Minibinder mutations against a UPF0033 domain-containing protein

The target was a UPF0033 domain-containing protein, possibly a single domain of it: MKFVHGVKADITADIVYMMCPMHLLKLDEMVRSLENGQVLEILTDYDGALEDIPQWCVRTGNEFVGMDEDEDYYKFYVRKAGNVQ

The starting minibinder was: SNNIPSDRPLTKADRKQLVRELKGMLKQLKKLRKIAKKLNKKDRKKFMKKVGNLMGLAARALKKGPNNANFVEALQFQVDAAESKIKEKYAENQ

Here is the predicted structure of the unmutated complex.
Amino acid sequence: MKFVHGVKADITADIVYMMCPMHLLKLDEMVRSLENGQVLEILTDYDGALEDIPQWCVRTGNEFVGMDEDEDYYKFYVRKAGNVQ
Amino acid sequence: SNNIPSDRPLTKADRKQLVRELKGMLKQLKKLRKIAKKLNKKDRKKFMKKVGNLMGLAARALKKGPNNANFVEALQFQVDAAESKIKEKYAENQ
């Protein structure tokens, strides 16, 4: 089960009210501010994010950690994967 | 959990498994829609919309061919969560 409990996020992206493509552009911006291994929490009420966030992880090489749900929002947890050079 | 690794390309068998899961979700959601129609007006509006959106995601994925195991797993998680909430609200109204 990908229900995450107790995961600490390093930053939170509040993308409630954002739709394609603005929500992904915001995530690209915020992930650039993270160090490898840091966790982004994503808050959204957009059901399309169930598809978009996992696909975004594949495209960007970031890890889909899992999700949780509040009463009104989805919470996704993504870990920045590093290109170790 | 579908046990398909997220760190490798999907095989043909993986895609067939994801298709089976999406079809199962549509069947599950159709049953939930019938239950949600019996809820009070406020809850009915909320859960009919949720079920409709989840059905749309599953149906579109079937039409295009699923290409992401994490999406299908996240979708199943939300379908199961919706089922739990709908059945809870239905029991409260008895």

All structures here were predicted, and the binding outcomes were computed from them rather than measured.

1. The first trial paired N70F and F71Y in binder helix 3, where N70 rested against target P54 and F64, and F71 against target L50, E51 and P54. The starting design, serving as the reference, remained the better predicted binder. The variant could not be placed reliably on the target, and neither mutation could be blamed separately.

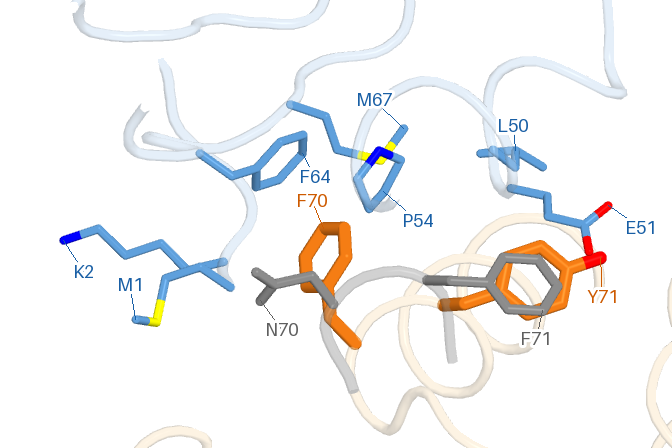
N70F and F71Y near target L50, E51, P54 and F64, with old side chains gray, new ones orange and target residues blue. Here and below, any dashes link polar atoms that lie close in one sampled model; the text goes by what most predictions agree on, which may be fewer bonds.

2. K50H replaced a helix 2 lysine that formed a salt bridge with target D47 and a hydrogen bond to target Y74. The swap left a weaker predicted binder, with no dependable pose. Histidine is shorter and mostly uncharged, so it probably could not sustain those interactions.

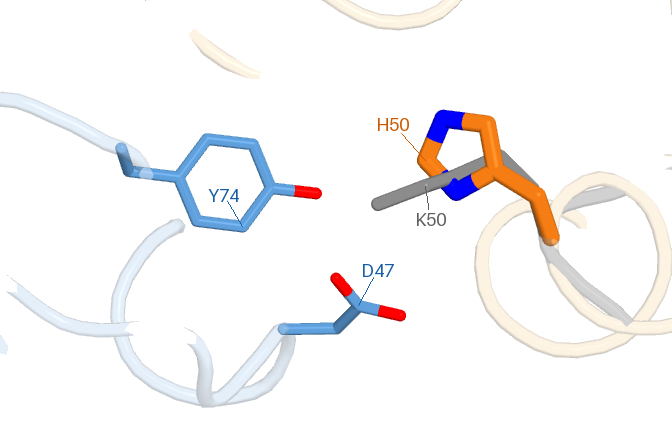
K50H laid onto the reference pose, beside target D47 and Y74.

3. S84R changed a helix 3 serine that had no consistent target contact. With it, the modelled complex was tighter, and the variant became the reference. R84 formed a salt bridge with target E69, while binder F77 gained packing against that glutamate and lost it against target M1. Positive charge likely suited this acidic stretch of the target.

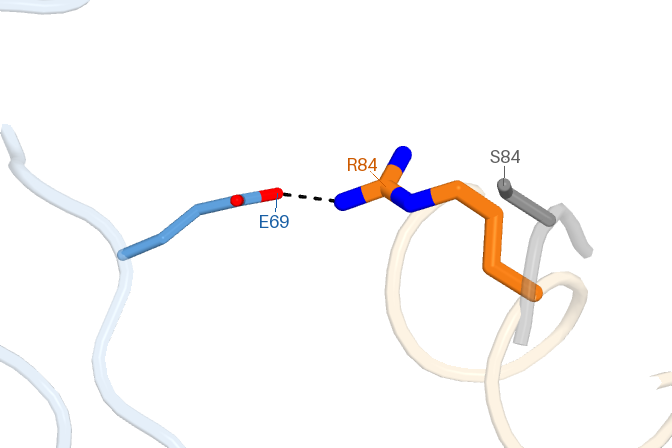
S84R beside target E69.

4. F71Y was combined with A74S in helix 3. Binder F71 lay against target L50, E51 and P54, while A74 only grazed target L50 and M67. The reference was predicted to bind far better, and the variant had no trustworthy pose. Adding hydroxyls at a largely nonpolar surface may have been costly, though the two mutations were not separated.

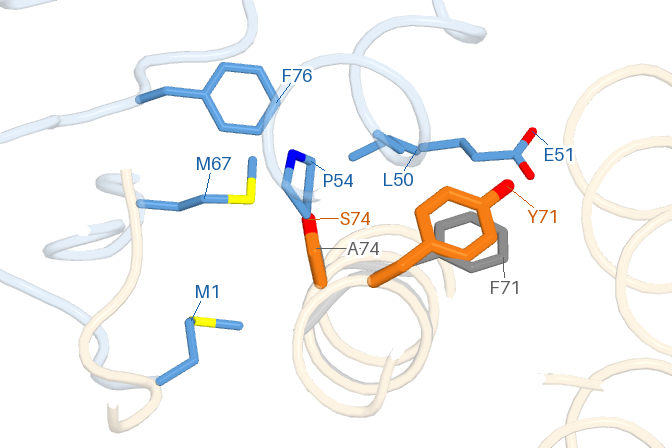
F71Y and A74S laid onto the reference pose, near target L50, E51, P54 and M67.

5. F71E on its own replaced the ring covering target L50, E51 and P54. This substitution weakened predicted binding. No reliable contacts could be read, but glutamate plausibly gave up hydrophobic packing while bringing a negative charge close to target E51.

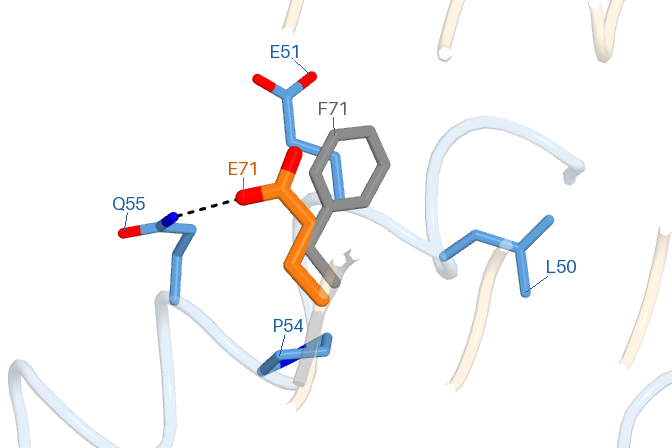
F71E with target L50, E51, P54 and Q55.

6. N70Y altered the helix 3 asparagine lying against target P54 and F64. Once it was introduced, the computed complex was far weaker, and the binder's placement was uncertain. The site may lack room for an aromatic ring, which would also fit the result with N70F in trial 1.

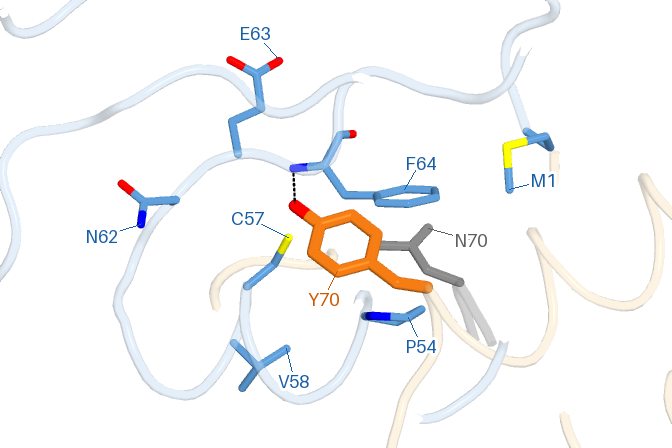
N70Y among target M1, P54, V58 and F64.

7. N53L and N68K came together. In helix 2, N53 touched and hydrogen-bonded to target D47, while binder loop residue N68 leaned on target P54. The reference stayed far ahead in predicted binding. The variant lacked a credible pose. Leucine cannot supply the side-chain hydrogen bond to D47, a possible cause, but N68K could have contributed as well.

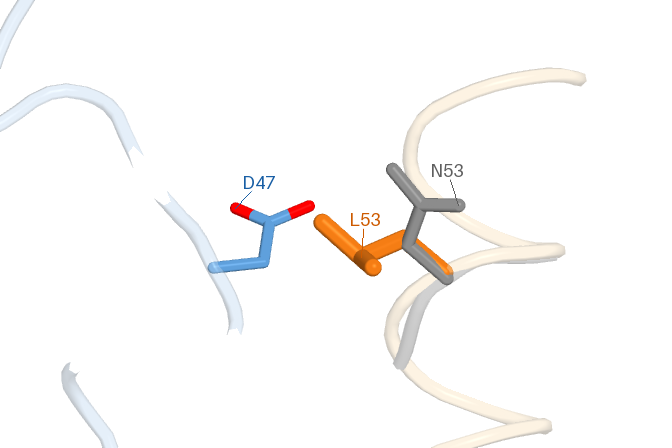
N53L laid onto the reference pose, beside target D47.

8. This trial joined F47Y in helix 2 with E73A in helix 3. Binder F47 had no regular target partner, and E73 hydrogen-bonded to the backbone of target M1. The pair gave a stronger predicted binder, and both were carried forward. Binder Y47 still made no lasting contact and A73 only brushed M1, so the contacts did not explain the gain.

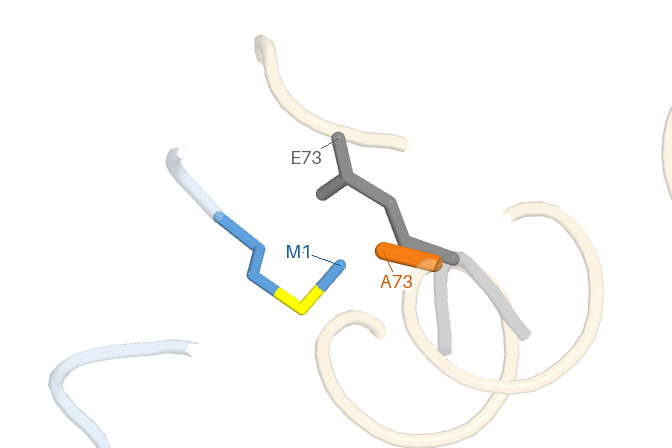
E73A beside target M1.

9. E88R reversed the charge of a helix 3 residue with no persistent target contact. The predicted complex tightened, making this the new reference. R88 formed a salt bridge with target E71, and binder K85 gained packing against E71 and a hydrogen bond to the backbone of target D70. Trading an acid for a base probably improved the charge match here.

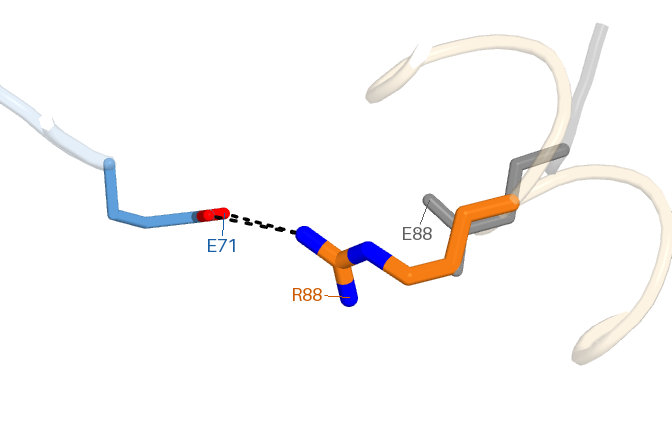
E88R beside target E71.

10. A74T changed the helix 3 alanine that lightly touched target M1, L50, F64 and M67. The reference was by far the better binder in the prediction. No reliable pose emerged, but the branched, more polar threonine may have been hard to fit against this hydrophobic patch.

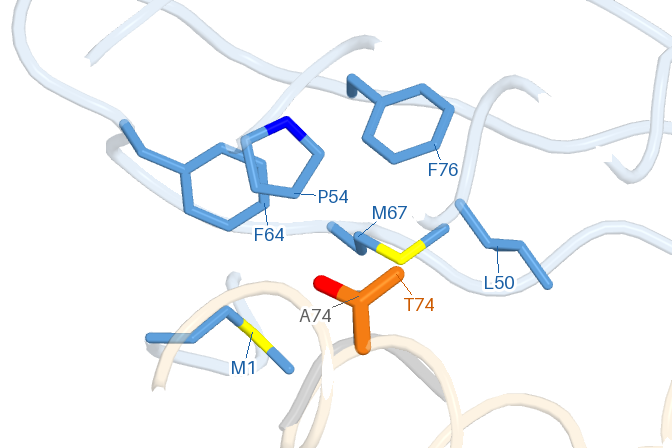
A74T among target M1, L50, F64 and M67.

11. Q78A shortened a helix 3 glutamine that sat against target L50, M67 and Y74. Swapping it in strengthened predicted binding, and the mutation joined the reference. A78 kept contact with target L50 and Y74, binder K50 gained packing against target D47, and binder K85 regained a salt bridge with target E69 seen in the starting design. A small, helix-friendly side chain perhaps let the binder seat better.

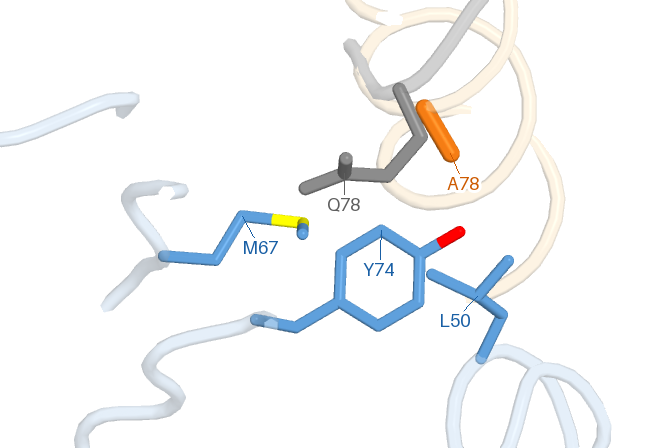
Q78A with target L50, M67 and Y74.

12. Y47S was paired with F71V. Binder Y47 by now skimmed target E71, and binder F71 still covered target L50, E51 and P54. With both introduced, the modelled complex was about as tight, and the reference was kept. S47 had no stable contact, while V71 held E51 and P54. Binder A74 and L75 took up packing against target L50, and binder K85 lost its hydrogen bond to the target D70 backbone. A smaller hydrophobic residue seemed tolerable at 71, perhaps because its neighbors compensated.

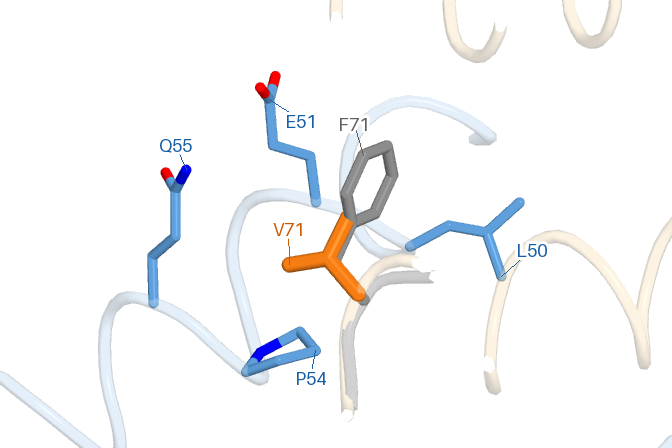
F71V with target L50, E51, P54 and Q55.

13. N2F replaced a residue in the binder's N-terminal loop that lay against target F3. The variant roughly matched the reference in predicted binding and was not adopted. Binder F2 made no sustained contact, suggesting that the original packing mattered little.

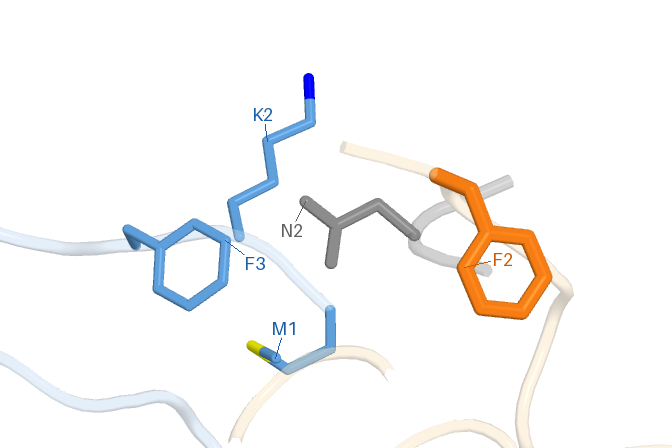
N2F near target M1, K2 and F3.

14. R84K exchanged the helix 3 arginine that was salt-bridged to target E69. The swap left an about equally good predicted binder, so R84 stayed. K84 had no consistent target contact, which suggested that positive charge in this area mattered more than that particular bridge.

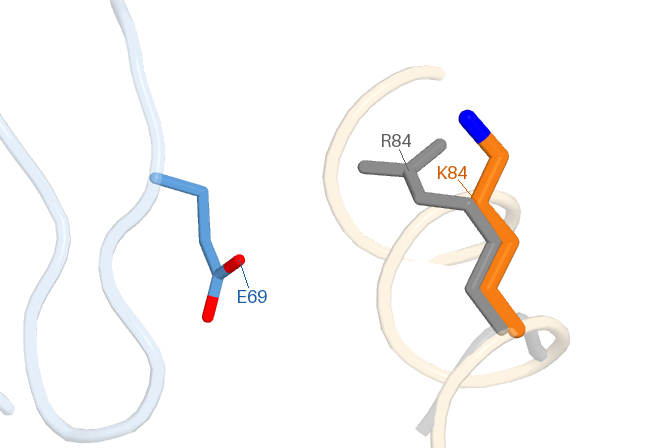
R84K beside target E69.

15. A74K returned to the helix 3 alanine in glancing contact with target M1, L50, F64 and M67. With lysine there, the predicted complex was far weaker and had no dependable geometry. A long, charged side chain probably suited neither the space nor its nonpolar lining, in keeping with the serine and threonine variants.

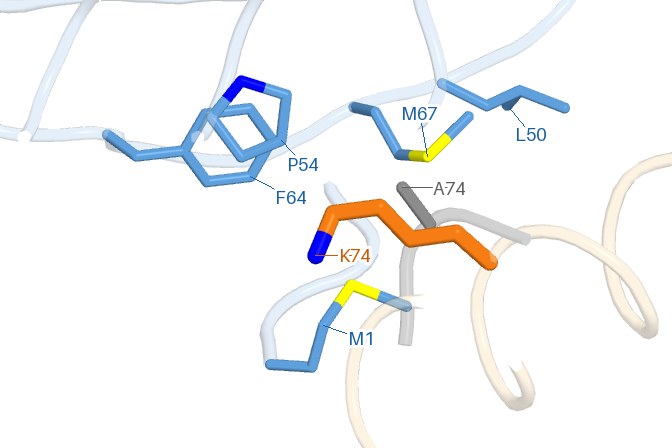
A74K among target M1, L50, F64 and M67.

16. K85E and R88L were made together in helix 3. K85 formed a salt bridge with target E69, hydrogen-bonded to the backbone of target D70 and E71, and rested on E71, which was also R88's salt-bridge partner. The reference remained the better predicted binder. E85 put a like charge near E69, L88 had no regular contact, and binder R84 lost its bridge to E69. A poorer charge match was the likely cause, though each mutation's share was unknown.

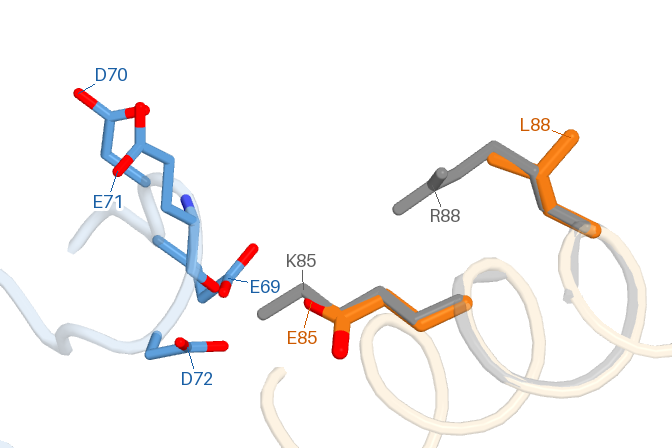
K85E and R88L beside target E69, D70, E71 and D72.

The best design overall came from trial 11 and carried F47Y, E73A, Q78A, S84R and E88R. It was predicted to bind far better than the start, and its sequence was: SNNIPSDRPLTKADRKQLVRELKGMLKQLKKLRKIAKKLNKKDRKKYMKKVGNLMGLAARALKKGPNNANFVAALQFAVDAAERKIKRKYAENQ

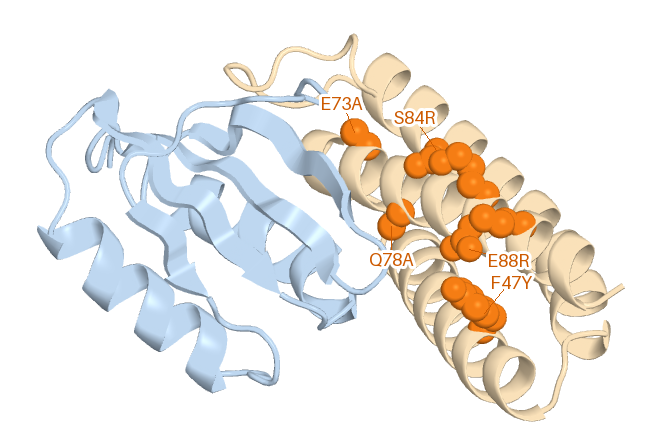
The whole final complex, with the target pale blue, the binder pale orange and side chains that differ from the start as orange spheres.

For this target, the predictions favored positive charge facing the acidic run from E69 to D72. On the binder, that meant arginine or lysine at 84, lysine at 85 and arginine at 88, with K46 also pairing with target D72 in the final model. They likewise favored keeping binder K50 and N53 as partners for target D47, although N53 was only changed alongside N68.

Against the target's nonpolar surface around L50, P54, F64 and M67, the predictions preferred a close fit: asparagine at binder position 70, a hydrophobic residue such as phenylalanine or valine at 71, and alanine at 74 and 78. Binder F77, never varied, added packing against target F3 and M67. The changes to avoid, on these predictions, were aromatic rings at 70, an acid or possibly tyrosine at 71, larger or more polar residues at 74, histidine at 50, and stripping the positive charge from 85 and 88.